# Tuning a helical minibinder against GreA, one swap at a time

The starting design was a 66-residue minibinder with three helices, the first and third of which lay against a largely helical face of the target, the transcription elongation factor GreA from Bacillota.

Target sequence: MYKFTLSKPVFENLLMHIVNIEHDKNNLVDEYFPEKTKERHRFKNMLDNYIEKIDFLIGNHLNVSENADNKLPFVVINSVVDILDMNTNDIFCRRIVTPENNKETGDVSIFSPLGKSLLLKKVGDEVMVNTPAGKRKYKIQSVRLDN

Starting design: SRSRARREQRALLREIFELFRGNNYRPLRDELREVLENNFDDFGERMRRRLRTFYEVVDRLVEEAQ

Predicted starting complex, target first:
Amino acid sequence: MYKFTLSKPVFENLLMHIVNIEHDKNNLVDEYFPEKTKERHRFKNMLDNYIEKIDFLIGNHLNVSENADNKLPFVVINSVVDILDMNTNDIFCRRIVTPENNKETGDVSIFSPLGKSLLLKKVGDEVMVNTPAGKRKYKIQSVRLDN
Amino acid sequence: SRSRARREQRALLREIFELFRGNNYRPLRDELREVLENNFDDFGERMRRRLRTFYEVVDRLVEEAQ
């Protein structure tokens, strides 16, 4: 476990984000998975886990400072992530989005293999992802809000 | 009623964050304390924990401003 510091705008956005996701959960589930399928169940569980983990991190590991930057210690929906490809040492940038917002080069859906692997991971974490080019290892370099 | 409760929660949070953005930490701390003491049963456990966290954040900011 670790302690992290957020700026005031980041704290406000993160807290309102989980409140809004919790309030809108059933509508989101119905929008993406209107039929009672395994995929619907998995998405509902993913949202529950997402809310729970953010609540835990906020409730146990948070400081707020007026002087903090806009960086986040972990990957959330609508965040921008700098990622190290550990095979090539190239760094690239991806925005983590829901499917309806996946419209730009550099957007990565929360349902894609990369998006699923990154969501809720901490800065410094390493992930293994099955890509079309094979199994790749990535390291999360930094996370920030998309503004 | 459940829909109304959620609208009331959102309205409360909006008011609280307006105070926060305005650096009105002492009134905000008083508001959060009152809500946690007097309206506790109107909220689920997750929301109560969030409000308590917010109170602790604001309380620290009040102390730092002294």
């Amino acid at each position: 476990m670790y302690k992290f510091t957020l700026s005031k705008p980041v704290f406000e956005n993160l807290l309102m984000h989980i409140v809004n996701i919790e309030h809108d959960k059933n509508n989101l589930v119905d929008e993406y998975f209107p039929e009672k399928t395994k995929e619907r169940h998995r998405f509902k569980n993913m949202l529950d886990n997402y809310i729970e983990k953010i609540d835990f991190l906020i409730g146990n590991h948070l400081n707020v400072s007026e002087n903090a930057d806009n960086k986040l210690p972990f990957v959330v929906i609508n965040s921008v992530v700098d990622i190290l490809d550990m095979n090539t040492n190239d760094i690239f940038c991806r925005r983590i989005v829901t499917p309806e917002n996946n419209k730009e080069t550099g957007d990565v859906s929360i349902f894609s293999p990369l998006g699923k692997s990154l969501l809720l991971k901490k800065v410094g974490d390493e992930v293994m992802v099955n890509t079309p080019a094979g199994k790749r290892k990535y390291k999360i370099q930094s996370v920030r809000l998309d503004n | 009623s459940r829909s109304r409760a959620r609208r009331e929660q959102r309205a409360l949070l909006r008011e609280i964050f307006e105070l926060f953005r305005g650096n009105n930490y002492r009134p905000l701390r008083d508001e959060l304390r009152e809500v946690l003491e007097n309206n506790f049963d109107d909220f689920g456990e997750r929301m109560r924990r969030r409000l308590r966290t917010f109170y602790e954040v604001v309380d620290r900011l009040v102390e730092e401003a002294q």

Every structure and effect on binding described here is a computed estimate, presumably reasonable but never measured.

Binder residues L13, F17 and F20 on helix 1, with F54 and V57 on helix 3, covered a hydrophobic patch formed by target F11, L15, M16, V19 and V64. Around it, binder R21, R46 and R50 made salt bridges to acidic side chains, while N23 and Y25 hydrogen-bonded to target K8. Each swap was made in the best binder so far, called the current lead.

## Design 1: L13->V

In the computational screen, L13->V was predicted to weaken binding. On helix 1, leucine had rested against target M16 and V19, whereas the shorter valine held no lasting contact, suggesting that it could not span the gap. Binder R6 also lost touch with target H23. The swap was dropped.

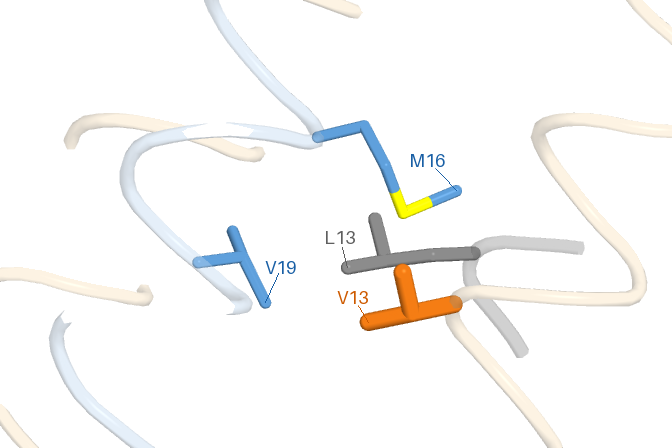
L13->V beside target M16 and V19, with the old side chain gray, the new one orange and target residues blue. Here and below, any dashes link polar atoms that lie close in one sampled model; a bond that most other predictions lack is treated as absent in the text.

## Design 2: F17->M

F17->M likely made the binder neither tighter nor looser than the current lead, which was retained. Methionine kept this helix 1 position's contacts with target E12, L15 and M16, so a flexible hydrophobic chain could apparently stand in for the ring.

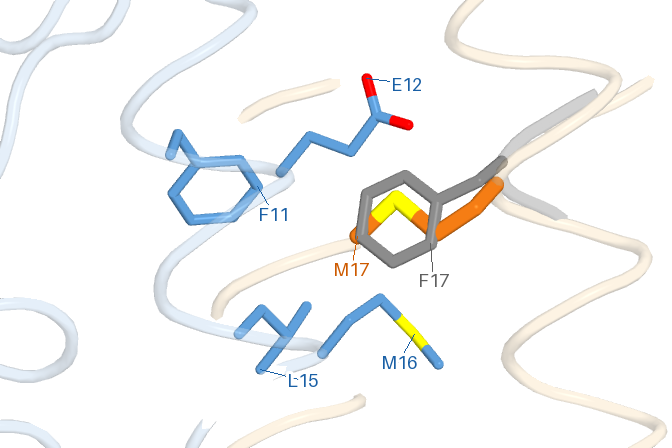
F17->M with target F11, E12, L15 and M16.

## Design 3: F54->L

The binder with F54->L was a comparable predicted hit to the current lead. Like phenylalanine, leucine reached from helix 3 to target F11 and L15. Elsewhere, binder R46 gained a salt bridge to target D55 while helix 1 lost some packing, changes that may have offset each other. F54 stayed.

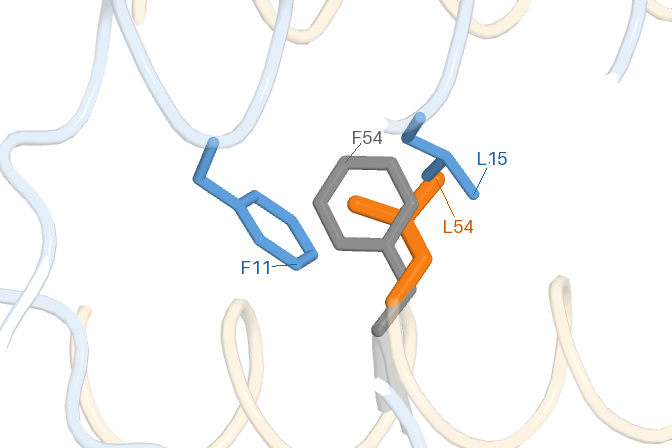
F54->L with target F11 and L15.

## Design 4: R46->N

When evaluated, R46->N was predicted to bind about as strongly as the current lead. On helix 3, a salt bridge to target E22 became a hydrogen bond to the same residue, suggesting that a neutral polar partner sufficed. The swap was not adopted.

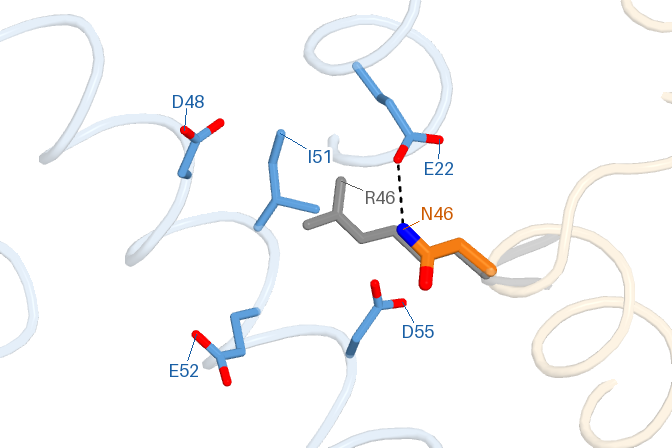
R46->N with target E22, I51 and D55.

## Design 5: R50->H

Relative to the current lead, R50->H gave a far poorer predicted binder. This helix 3 arginine had lain against target L15 and I18 while forming salt bridges to E22 and D55. Histidine touched target L15 and I58 and hydrogen-bonded to D55, but both bridges vanished, probably because it is shorter and mostly uncharged. R50 was kept.

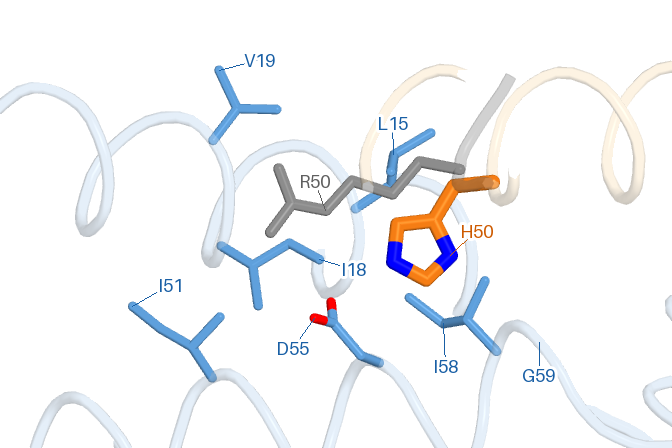
R50->H with target L15, I18, D55 and I58.

## Design 6: Q9->D

The screen predicted that Q9->D strengthened binding, and this design became the current lead. Glutamine on helix 1 had only grazed target H23, and aspartate made no persistent contact. Binder R10 gained a hydrogen bond to target N20, while binder M47 eased away from target V19. Aspartate may have helped orient its arginine neighbor, but the contacts offered no clear explanation.

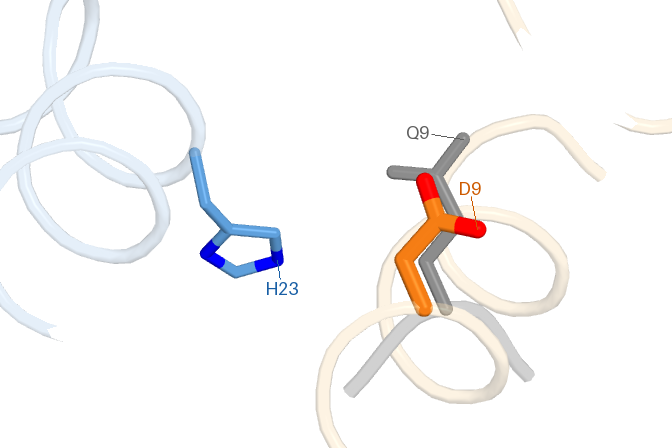
Q9->D with target H23.

## Design 7: L13->I

L13->I likely made the binder much looser than the current lead and was discarded. Isoleucine kept the contact with target M16 but lost V19. Since it matches leucine in size, shape was the probable cause: isoleucine, like valine, branches at the beta carbon, next to the backbone.

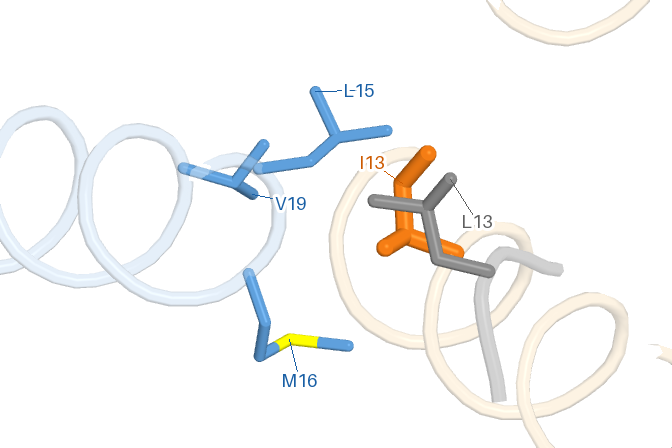
L13->I with target L15, M16 and V19.

## Design 8: F20->M

The binder with F20->M was a far weaker predicted hit than the current lead and was set aside. Near the end of helix 1, methionine preserved the backbone hydrogen bond to target K8 and the packing against K8 and F11, and even reached E12. However, binder F17 lost a contact it had acquired with target F11. A flat, rigid ring may have supported this cluster better than a flexible chain.

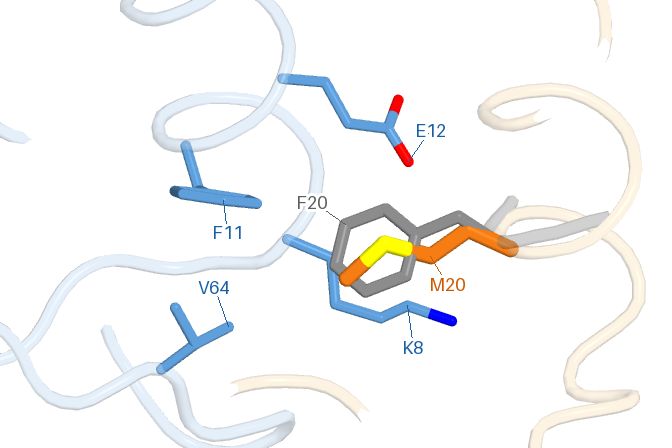
F20->M with target K8, F11, E12 and V64.

## Design 9: F20->Y

On evaluation, F20->Y was predicted to bind more strongly than the current lead. Tyrosine kept phenylalanine's contacts with target K8 and F11 and added a hydrogen bond to the backbone of K8. Its hydroxyl plausibly supplied a polar anchor without sacrificing the ring's fit. The swap joined Q9->D in the current lead.

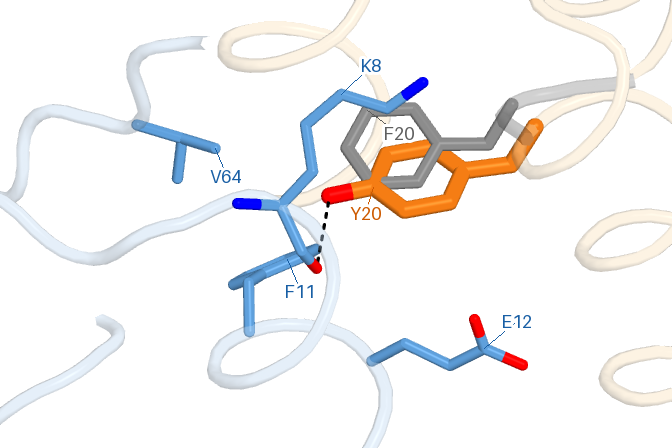
F20->Y with target K8, F11, E12 and V64.

## Design 10: F17->M

Relative to the updated lead, F17->M again gave an equivalent predicted binder. Methionine touched target E12 and M16 but gave up F11 and L15, and binder Y20 lost the hydrogen bond from its own backbone to target K8. New packing of binder L13 against target L15, and binder R46 against target I51, may have compensated. F17 remained.

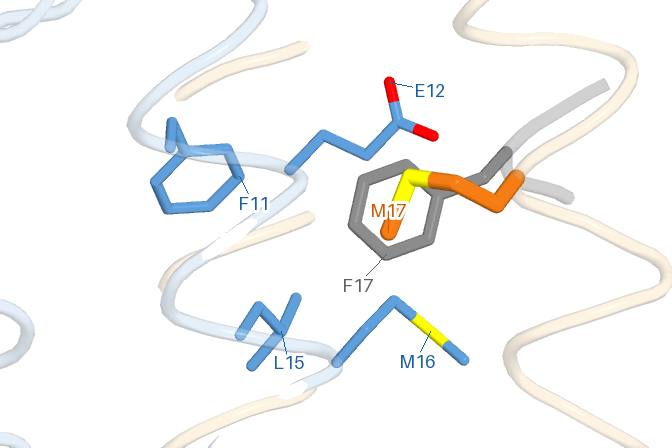
F17->M with target F11, E12, L15 and M16.

## Design 11: T53->V

In the screen, T53->V was predicted to leave binding essentially unchanged and was not carried forward. Valine, similar in shape to threonine, kept this helix 3 contact with target I58 and added F11. Neither the lost hydroxyl nor the added packing seemed to matter much.

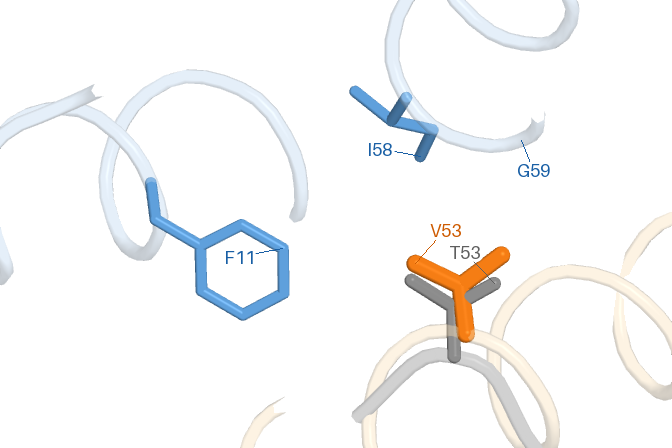
T53->V with target F11, I58 and G59.

## Design 12: L13->T

L13->T likely produced a far looser binder than the current lead, so leucine stayed. Threonine touched target M16 but missed V19, as valine and isoleucine had missed it. All three are beta-branched, suggesting that leucine's reach and greater comfort in a helix suited this site.

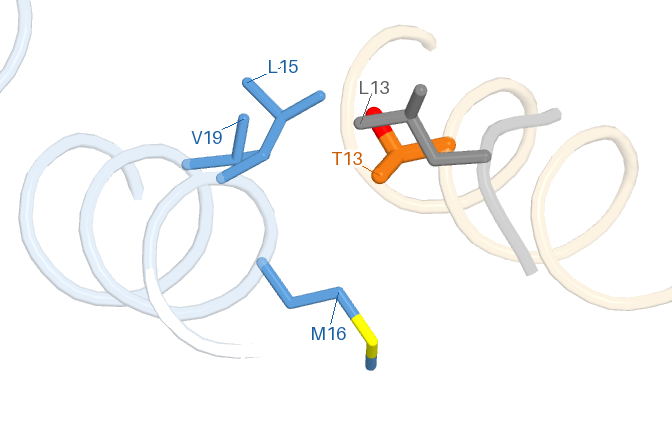
L13->T with target L15, M16 and V19.

## Design 13: F17->E

The binder with F17->E was modelled as a much weaker hit than the current lead and was dropped. Glutamate lost the packing against target F11, L15 and M16 and sat close to the likewise negative E12. Binder Y20 also came away from target F11. Charge repulsion probably compounded the loss of hydrophobic cover.

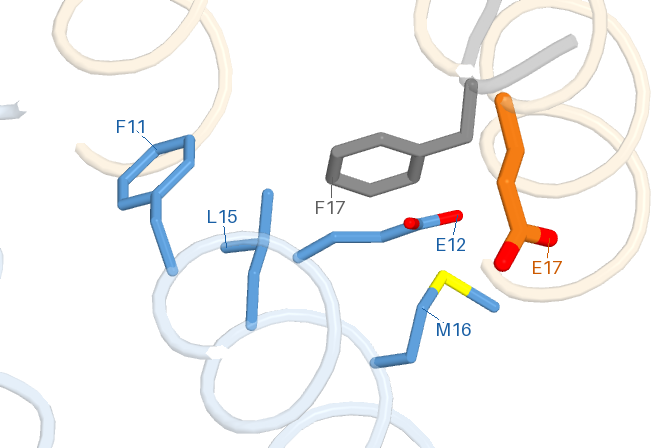
F17->E with target F11, E12, L15 and M16.

## Design 14: Y20->H

Once evaluated, Y20->H was predicted to bind far more weakly than the current lead. Histidine sustained none of tyrosine's contacts with target K8 and F11, and binder N23 and Y25 lost their hydrogen bonds to K8, with Y25 gaining one to target E12. The smaller, more polar ring apparently could not hold this corner together. Y20 was retained.

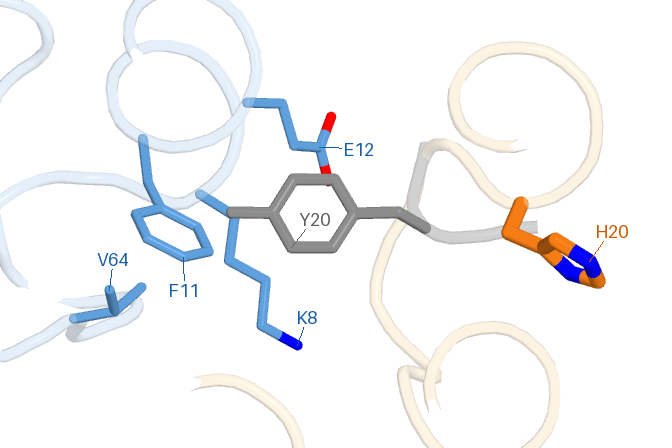
Y20->H with target K8, F11, E12 and V64.

## Design 15: M47->Q

Relative to the current lead, M47->Q made a much poorer predicted binder and was rejected. Methionine on helix 3 had only brushed target V19, while glutamine hydrogen-bonded to target E22. That gain did not explain the result, although placing a polar amide beside the hydrophobic patch may have cost more than the bond repaid.

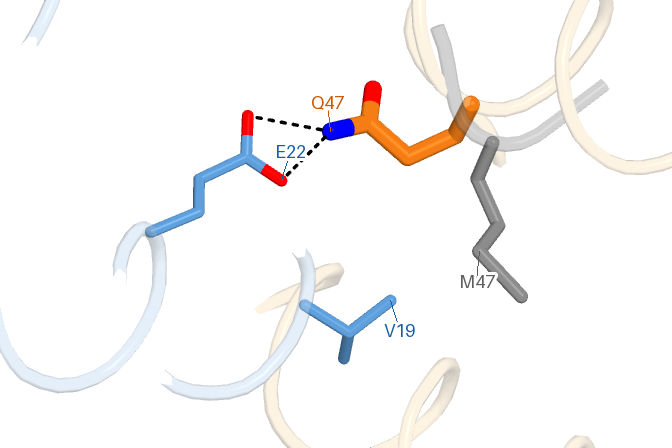
M47->Q with target V19 and E22.

## Design 16: R50->N

The screen predicted that R50->N greatly weakened binding, and the current lead stood. This variant could not be placed reliably on the target, so its contacts were uncertain. Short, neutral asparagine presumably could not replace arginine's packing against target L15, I18 and V19 or its salt bridges to E22 and D55.

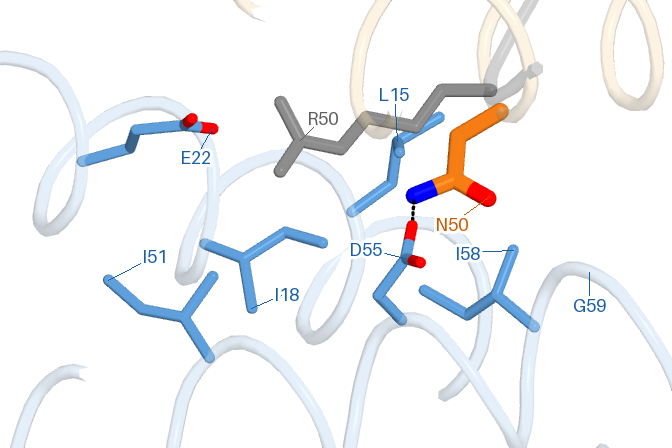
R50->N with target L15, I18, E22 and D55.

## Design 17: I16->L

I16->L likely made the binder tighter than the current lead and was carried forward. Neither side chain at this helix 1 position consistently touched the target, so the contacts did not account for the gain. Leucine favors helices more than isoleucine does and may have steadied the binder itself.

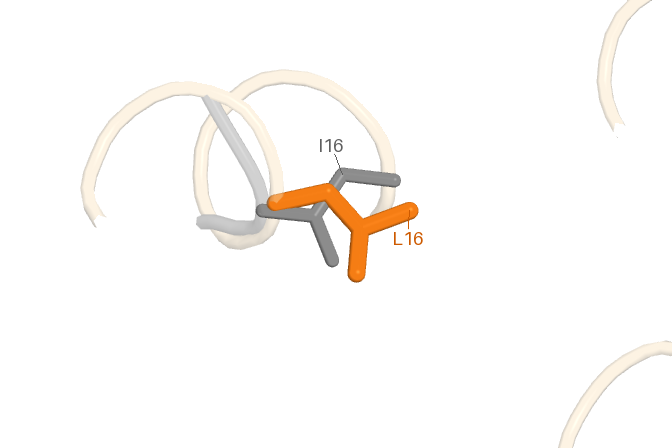
I16->L, with no target residue near enough to be drawn.

## Design 18: L61->M

The binder with L61->M was computed to be a comparable hit to the current lead. Leucine, late in helix 3, had scarcely reached target V64, whereas methionine settled against both V64 and K8. The added contact brought no evident benefit, perhaps because ordering a flexible chain has its own cost. L61 stayed.

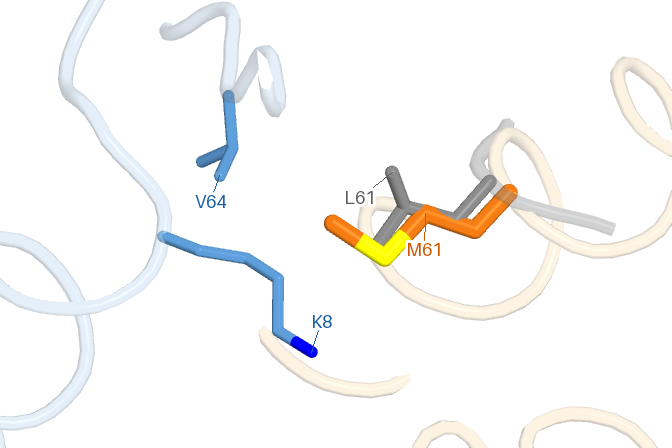
L61->M with target K8 and V64.

## The final design: Q9->D + I16->L + F20->Y

The best design overall was design 17, carrying Q9->D + I16->L + F20->Y. It was predicted to bind far better than the start, and its interface was modelled with confidence.

Final sequence: SRSRARREDRALLRELFELYRGNNYRPLRDELREVLENNFDDFGERMRRRLRTFYEVVDRLVEEAQ

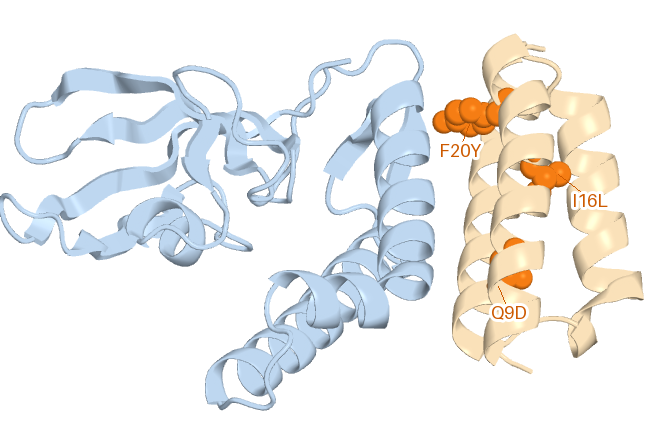
The whole final complex, with the target pale blue, the binder pale orange and the side chains that differ from the start as orange spheres.

## What this target wanted from a binder

The predictions favored well-fitted hydrophobic cover over target F11, L15, M16 and V19, with polar anchors around it. On binder helix 1, that meant leucine at 13, phenylalanine or methionine at 17, and a six-membered aromatic ring at 20, preferably tyrosine with its bond to the backbone of target K8. On helix 3, they favored methionine over glutamine at 47 and arginine at 50, bridging target E22 and D55. Binder positions 46, 53, 54 and 61 each tolerated the one alternative tried, while aspartate at 9 and leucine at 16 were favored without any lasting target contact.

The choices to avoid, according to the predictions, were beta-branched residues at binder position 13, a negative charge at 17 beside target E12, methionine or histidine at 20, and shorter, largely neutral side chains at 50.